Substitutions in an antibody Fv modelled against an acyl-CoA thioesterase

The target was an acyl-CoA thioesterase from an unclassified Sediminibacterium, possibly a single domain of that protein. Its site consisted mainly of β-strands, with an adjoining loop and part of a helix. All structures and outcomes described here came from computational prediction, and none was measured.

Target sequence: MNRIKINLPEHFSFSTHLQIRVTDLNYGGHVGNDTVLSLLQEARQQFLQSRGYAELQVESYGLIMADAMVEYKKEMNHLDQIKIEIVATDFDKMGFDLYYKVTIQKNGEEILAVRAKTGMMLFDYQIGKKVSMTDKIIAVLH

Starting Fv: VH: EVQLEQSGAELMKPGASVKISCKATGYIFTNLFIEWIKQRPGHSLEWIGEIIIMLDDIYYNEKVKGKVTFTADASSNTAYMQLSSLTSEDSAVYYCARLFGSSNYWGQGTTLTVSS VL: DIELTQSPATLSVTPGDSVSLSCRASQSISKRLHWYQQKSHESPRLLIKYANRLQSGIPSRFSGSGSGTDFTLSINSVETEDFGVYFCQQYVSDPLTFGGGTKLDIK

Computed backbone of the complex, before any changes:
């Protein structure tokens, strides 16, 4: 697998704090790669809720993930306090990107743990087809 | 990073059919969202349509209705465009592209020459 | 269909000159416009996304401006590698459409 490098936007419009639980650990005693995606999903849900949306409720539509990229910088361990910052950007005709910055909060310092990006596509689940982004949805997600 | 690799140049006779391929590589979890774009010599770019494999969704530009058929093989991350009843107006470079969010990746192009 | 009209069709300049290329849309597209560079026998290369956002890896001498129907690509102090054809593209709705292009030639 090639090393992935993600260039984050300079500005993030949402943040949340989570604590790493024992159930987040793999058998090696740290947060595994699959669990990182689950942490991002939790933060994404909170971001959408802060905009009055949910993953299955963006106006009358939902979202599906078109792609994902994750750059792992530092292991996260039990009881780590993490901050996850999110911004929606790169809006196009049927979707947008979410960028994620995950930092460990330790002794007054921030340690970069993960950079990530997910491509999110607007989707009408009732008819099973893509739908066009609207200026309203773009403005709300900014 | 995503790469789009297209099949090689084609020299065809009027009335024939041709199938151009576009293979996406670079991501383990990439869904195949492929735009097809035509460029005649000395002309601008013209959107032919798109295929979104996981949704079984195909969208054609009205101007190519009946000329073009999109198919795909999801297991190989490969999209195909078939052109039928070729005429000299079909002579062009054909690009596949992934245009979504921050993704802006173009294949190298496939030159199609239709001559009698 | 949303038509994009680019002007001028050709622009001849000396390296070191600064230039502006125009793209006009037939209806408002907000800021959902890309600018591309295409050199001979190459695929298009994204320069500017969302009207004014420089793509990663593109020199800072390129910039974009505009919203609604009138858009401008600016190249400050043209370099010899900048000669080629420039296209604008809207991504508001199907069909995706491109401008007719502006050819940037060395004088």
């Amino acid at each position: 697998m090639n090393r992935i490098k993600i260039n984050l936007p300079e500005h993030f419009s949402f943040s949340t704090h989570l604590q790493i639980r024992v159930t987040d650990l793999n058998y090696g005693g740290h947060v595994g790669n699959d669990t990182v995606l689950s942490l991002l999903q939790e933060a994404r849900q909170q971001f959408l809720q802060s905009r009055g949306y949910a993953e299955l409720q963006v106006e009358s539509y939902g979202l599906i993930m078109a792609d994902a990229m994750v750059e792992y910088k530092k292991e996260m361990n039990h009881l780590d306090q993490i901050k996850i910052e999110i911004v929606a950007t790169d809006f196009d005709k049927m979707g947008f990107d979410l960028y994620y910055k995950v930092t460990i909060q330790k002794n007054g310092e921030e340690i970069l743990a993960v950079r990530a990006k997910t491509g999110m596509m607007l989707f009408d689940y009732q008819i099973g087809k893509k739908v066009s982004m609207t200026d309203k949805i773009i403005a709300v997600l900014h | 990073e995503v790469q789009l690799e297209q099949s090689g140049a084609e020299l065809m006779k009027p009335g024939a059919s041709v199938k151009i391929s576009c293979k996406a590589t670079g991501y383990i979890f990439t869904n195949l969202f492929i735009e097809w774009i035509k460029q005649r010599p000395g002309h601008s770019l013209e959107w032919i349509g798109e295929i979104i494999i996981m949704l079984d969704d195909i969208y054609y530009n009205e101007k190519v209705k009946g000329k073009v058929t999109f198919t795909a093989d999801a297991s190989s991350n490969t999209a195909y465009m078939q052109l039928s009843s070729l005429t000299s107006e079909d002579s062009a470079v054909y690009y596949c592209a992934r245009l979504f969010g921050s993704s802006n990746y173009w294949g190298q192009g496939t030159t199609l020459t239709v001559s009698s | 269909d949303i038509e994009l009209t680019q002007s001028p069709a050709t622009l001849s300049v000396t390296p070191g000159d600064s230039v502006s290329l125009s793209c006009r849309a037939s209806q408002s597209i907000s800021k959902r416009l890309h600018w591309y560079q295409q050199k001979s026998h190459e695929s298009p290369r994204l320069l500017i996304k969302y009207a004014n956002r420089l793509q990663s890896g593109i020199p800072s001498r390129f910039s974009g401006s505009g919203s609604g129907t009138d858009f401008t690509l600016s190249i400050n102090s043209v370099e010899t590698e900048d000669f080629g054809v420039y296209f604008c593209q809207q991504y508001v709705s199907d069909p995706l459409t491109f401008g007719g292009g502006t050819k940037l030639d060395i004088k």

Numbering ran sequentially along each chain. Binder residues are marked HC (heavy chain) or LC (light chain), and unmarked residues belong to the target. Each design was made from and compared with the parent, the best sequence up to that point.

The first design, HC p.Gly101Thr, replaced a CDR-H3 glycine whose backbone hydrogen-bonded to Asp92. It was predicted to be very harmful. The threonine kept that bond, added another to Asp92 and lay against Asp90, so the contacts did not explain the loss.

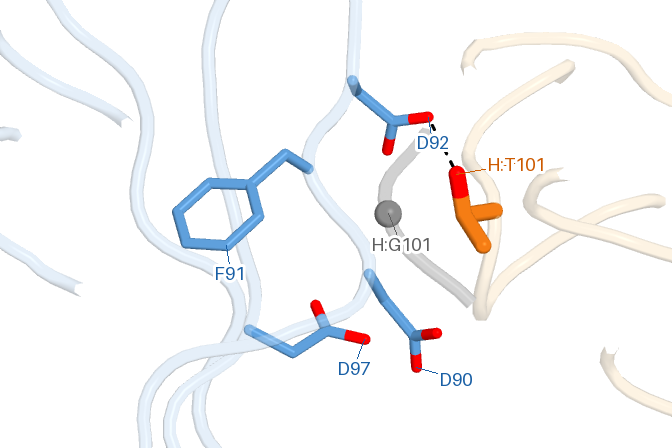
HC p.Gly101Thr near Asp90, Asp92 and Asp97, with the old side chain gray, the new one orange and target residues blue, as in all close-ups. Here and below, any dashes link polar atoms that lie close in one sampled model; the text counts only contacts that most of the models share.

HC p.Phe100Lys/p.Gly101Met was combined with LC p.Leu96Asp. HC Phe100 had rested on Ala66, Met94, Gly95 and Gly119 to Met121, HC Gly101 had bonded to Asp92, and LC Leu96 had touched Lys93. Predicted binding was weaker. LC Asp96 formed a salt bridge with Lys93, but HC Lys100 reached only Met94, and HC Met101 merely grazed Asp90 and Asp92. Lost nonpolar packing probably contributed.

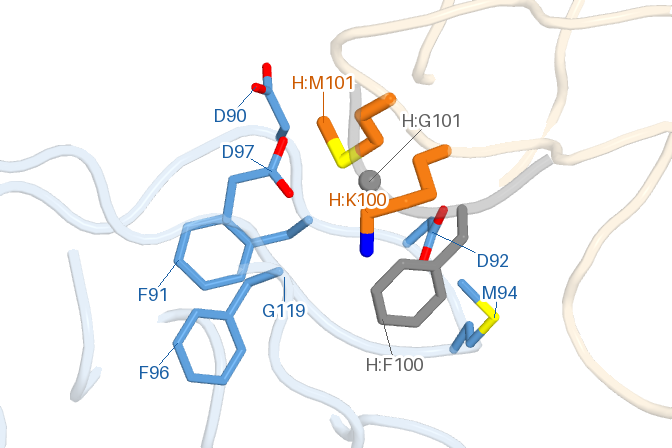
HC p.Phe100Lys/p.Gly101Met near Asp90, Asp92, Met94 and Gly119.

HC p.Tyr27Arg/p.Tyr59Ile/p.Phe100Glu removed aromatic rings that had contacted Met69, Lys130 and the patch around Met94, respectively. It was predicted to diminish binding greatly, and the Fv could not be placed reliably. A carboxylate seemed ill suited to that largely nonpolar patch, although its effect was not isolated.

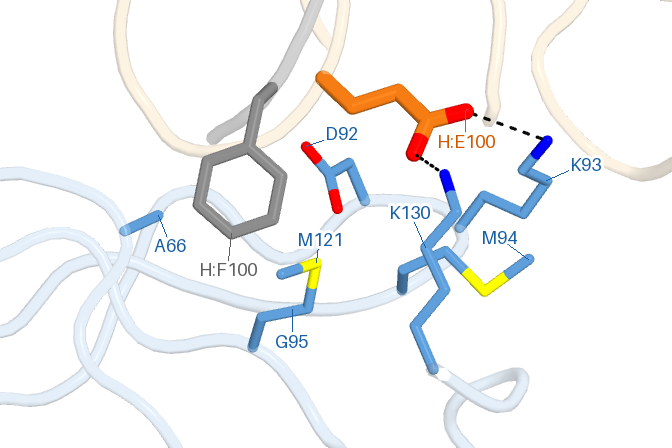
HC p.Phe100Glu with Ala66, Met94, Gly95 and Met121.

In HC p.Tyr27Leu/p.Ile28Val/p.Gly101Tyr, the original residues had touched Met69, nothing consistently, and Asp92, respectively. Predicted binding was much weaker. No dependable complex emerged, leaving crowding by HC Tyr101 as only a conjecture.

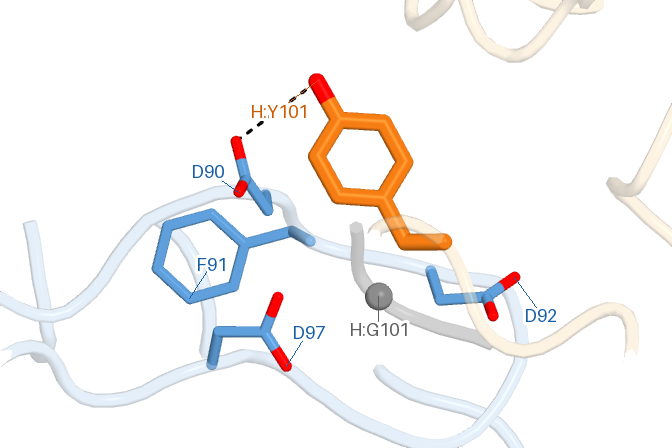
HC p.Gly101Tyr near Asp90, Phe91, Asp92 and Asp97.

LC p.Tyr91Val shortened a CDR-L3 residue that had leaned on Asp92 and shared a backbone hydrogen bond with Lys93. This was predicted to be helpful, and the design became the parent. The backbone bond survived, while LC Arg32 gained a bond to the Asp92 backbone and LC Asp94 settled against Lys93. The smaller side chain may have let the light chain fit the target loop more closely.

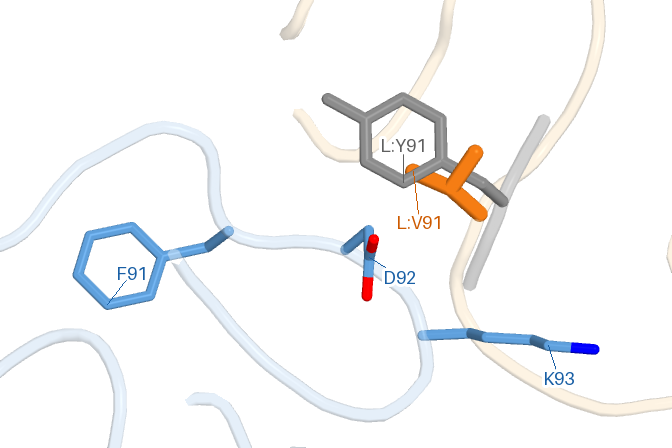
LC p.Tyr91Val beside Phe91, Asp92 and Lys93.

HC p.Leu55Ile/p.Phe100Leu/p.Gly101Ser altered the CDR-H2 contact with Ile64 and Phe123, the ring on the Met94 patch and the glycine bonded to Asp92. It was predicted to be very harmful. With the binding position uncertain, contacts could not show which substitution was responsible.

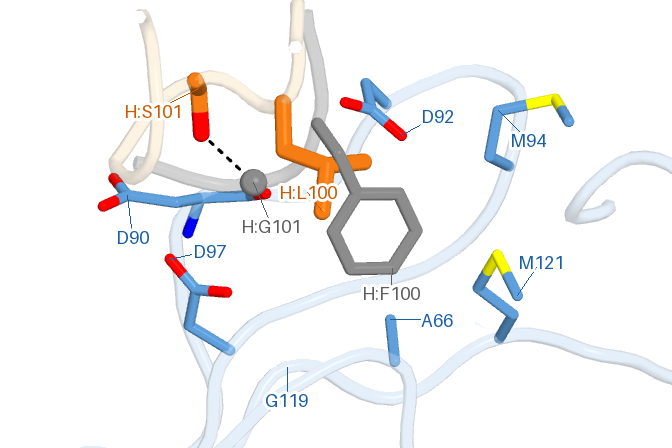
HC p.Phe100Leu/p.Gly101Ser near Ala66, Asp92, Met94 and Met121.

HC p.Leu55Phe/p.Gly101Thr was paired with LC p.Val91Leu. The old residues had contacted Ile64 and Phe123, Asp92, and the Lys93 backbone, respectively. The combination was predicted to boost binding, and all three substitutions were carried forward. Those contacts persisted, although LC Arg32 lost its bond to Asp92 and LC Lys49 its salt bridge with Asp90. HC Thr101 now lay along Gly95, Phe96 and Asp97 and hydrogen-bonded to Asp97. This differed from its placement in the first design, suggesting that its value depended on the surrounding residues.

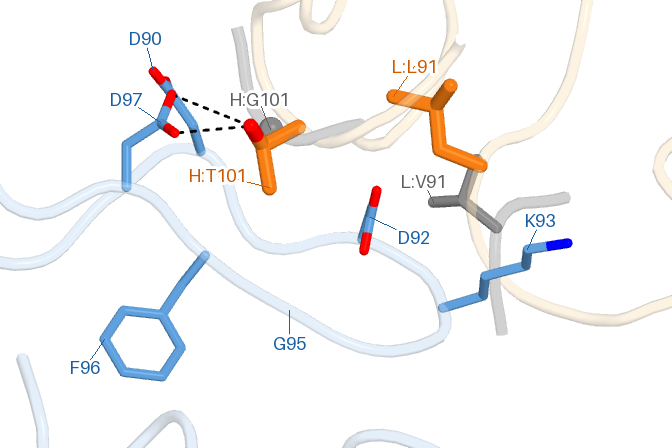
HC p.Gly101Thr and LC p.Val91Leu with Asp92, Lys93, Gly95, Phe96 and Asp97.

HC p.Arg98Thr/p.Phe100Leu/p.Thr101His replaced the CDR-H3 residues that had formed a salt bridge with Asp67, covered the Met94 patch and bonded to Asp92 and Asp97. Predicted binding was far weaker. The Fv shifted, HC Thr98 made no stable contact, and HC Leu100 touched only Lys93 and Met121. HC His101 gained bonds to the backbones of Phe96 and Met120, which apparently could not offset the lost charge pairing and packing.

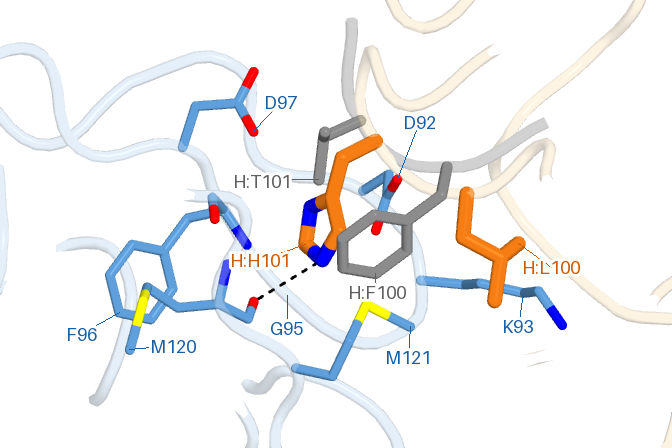
HC p.Phe100Leu/p.Thr101His with Lys93, Phe96, Met120 and Met121.

HC p.Phe100Leu alone exchanged the ring spanning Ala66, Met94, Gly95 and Gly119 to Met121 for a branched side chain. It was predicted to diminish binding sharply, and no reliable arrangement of the complex remained. Hydrophobicity alone thus seemed insufficient, perhaps because the patch required a broad, flat ring. This substitution could also have accounted for the losses in both earlier designs containing it.

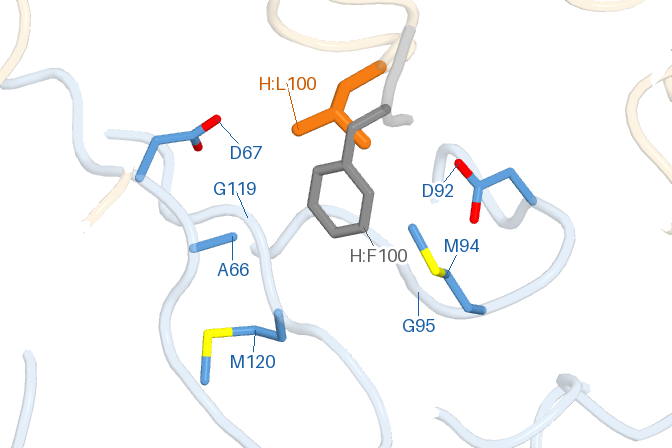
HC p.Phe100Leu, laid onto the parent's pose, with Ala66, Met94, Gly95 and Gly119.

HC p.Leu32Thr/p.Glu50Leu/p.Thr101Glu changed a residue without stable contacts, the salt-bridge partner of Lys93 and Lys130, and the threonine bonded to Asp92 and Asp97. It was predicted to be very harmful, and the Fv had no well-defined position. Removing an acid from beside the lysines and adding one among the aspartates were both plausible causes.

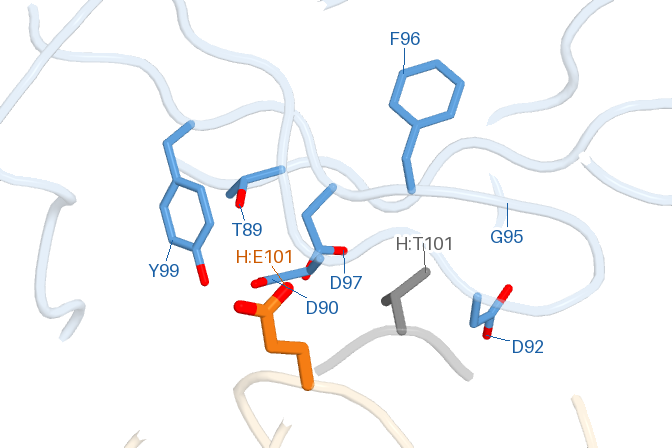
HC p.Thr101Glu, laid onto the parent's pose, near Asp90, Asp92 and Asp97.

HC p.Asn31Leu/p.Met54Gln was combined with LC p.Leu96Asp. Neither heavy-chain residue had a consistent contact in the parent, while LC Leu96 lay against Lys93. Predicted binding was stronger, and this design became the parent. HC Leu31 nestled against Ile64, Ala66 and Met121, LC Asp96 formed a salt bridge with Lys93, and HC Gln54 remained unengaged. Both the nonpolar packing and the charge pair suited the site, but their contributions could not be separated.

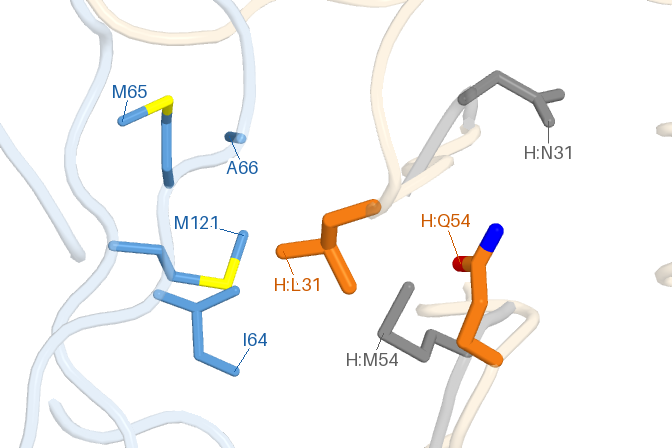
HC p.Asn31Leu/p.Met54Gln with Ile64, Ala66 and Met121, the old binder laid onto the new pose.

HC p.Arg98Lys retained the charge of an arginine that had paired with Asp67 and hydrogen-bonded to the Ala66 backbone. The substitution was predicted to diminish binding greatly. Lysine kept the salt bridge but not the bond to Ala66, and HC Leu31 lost its contacts. Arginine's branched guanidinium group probably served both partners in a way that a single amine could not.

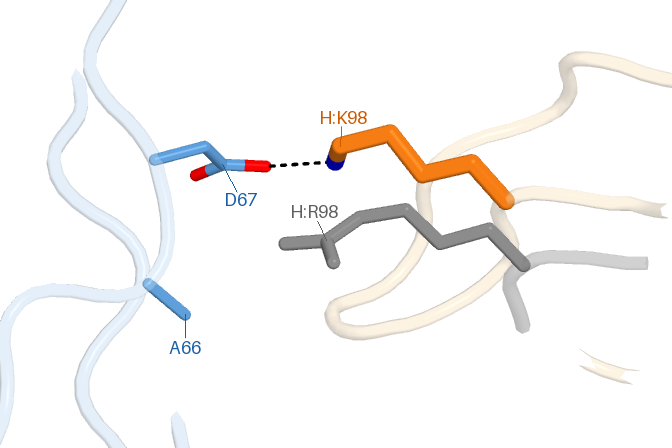
HC p.Arg98Lys with Ala66 and Asp67.

HC p.Leu31Arg/p.Glu50Lys/p.Phe100Asp put charges at the nonpolar contacts around Ala66 and Met121 and reversed the charge facing Lys93 and Lys130. Predicted binding was much weaker. The Fv adopted a different orientation, in which HC Arg31 paired with Asp92 and Asp97, HC Lys50 touched Met94, and HC Asp100 sat near the like-charged Asp92. The new salt bridges apparently could not replace the original fit.

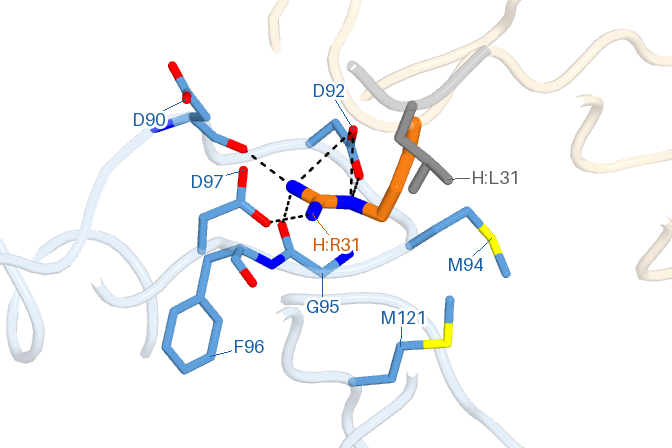
HC p.Leu31Arg with Asp92, Met94, Gly95 and Asp97, the old binder laid onto the new pose.

HC p.Tyr27Val replaced a CDR-H1 tyrosine that no longer touched the target consistently. It was predicted to be harmless but no real improvement, and the parent was retained. Valine also made no stable contact. HC Leu31 lost its packing while HC Phe33 regained Ala66, suggesting that the HC Leu31 contacts were not essential.

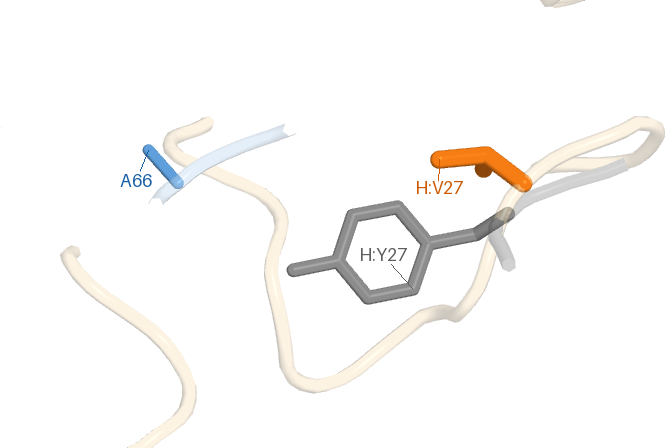
HC p.Tyr27Val shown with Ala66.

LC p.Leu91Tyr restored the starting residue where leucine had touched Asp92 and shared a backbone bond with Lys93. It was predicted to be harmful. Tyrosine still touched Asp92 but lacked the Lys93 bond, while HC Thr101 lost contact with Gly95 and HC Leu31 with Ala66 and Met121. As with the earlier change to valine, the result suggested that the ring was too bulky here.

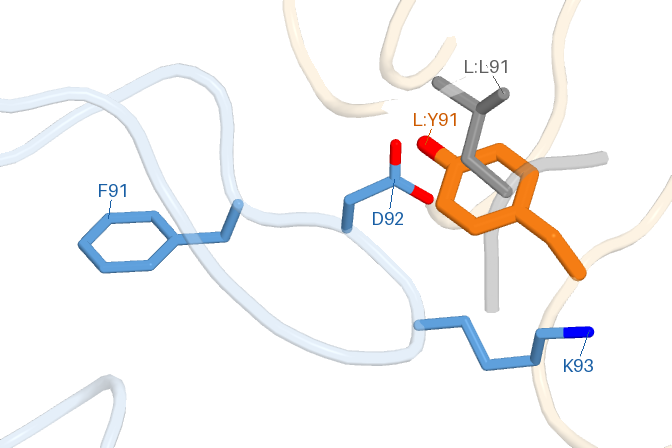
LC p.Leu91Tyr beside Phe91, Asp92 and Lys93.

The best design overall therefore carried HC p.Asn31Leu/p.Met54Gln/p.Leu55Phe/p.Gly101Thr and LC p.Tyr91Leu/p.Leu96Asp. Its interface was modelled with confidence, and its predicted binding was far stronger than that of the starting Fv.

Final Fv: VH: EVQLEQSGAELMKPGASVKISCKATGYIFTLLFIEWIKQRPGHSLEWIGEIIIQFDDIYYNEKVKGKVTFTADASSNTAYMQLSSLTSEDSAVYYCARLFTSSNYWGQGTTLTVSS VL: DIELTQSPATLSVTPGDSVSLSCRASQSISKRLHWYQQKSHESPRLLIKYANRLQSGIPSRFSGSGSGTDFTLSINSVETEDFGVYFCQQLVSDPDTFGGGTKLDIK

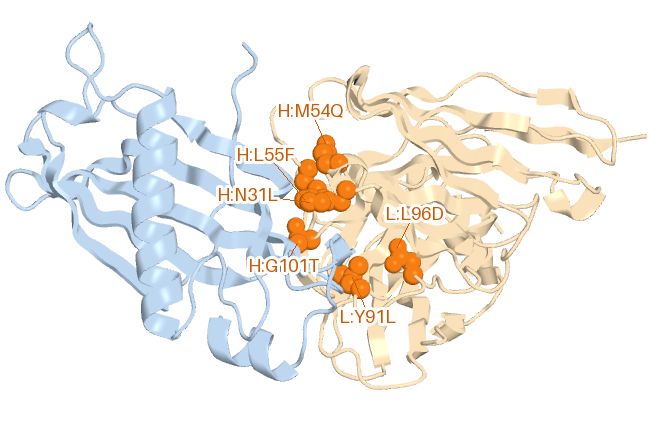
The whole final complex, with the target pale blue, the binder pale orange and side chains differing from the start as orange spheres.

Taken together, the predictions favored an interface centered on CDR-H3, with phenylalanine at HC 100 covering the patch around Met94 and Met121, and arginine at HC 98 holding both Ala66 and Asp67. Even leucine and lysine, respectively, were poor replacements. At LC 91, an aliphatic side chain beside Asp92 and Lys93 was preferred to tyrosine. With weaker support, because they were never changed singly, the predictions favored acids at HC 50 and LC 96 facing Lys93, and nonpolar residues at HC 31 and HC 55 near Ile64. Threonine at HC 101 was favored only in a combination that placed it along Gly95 to Asp97, while HC 27 tolerated valine. The changes to avoid were loss of the ring at HC 100 or the guanidinium at HC 98, tyrosine at LC 91 and, more tentatively, bulky or acidic residues at HC 101 and removal of the acid at HC 50.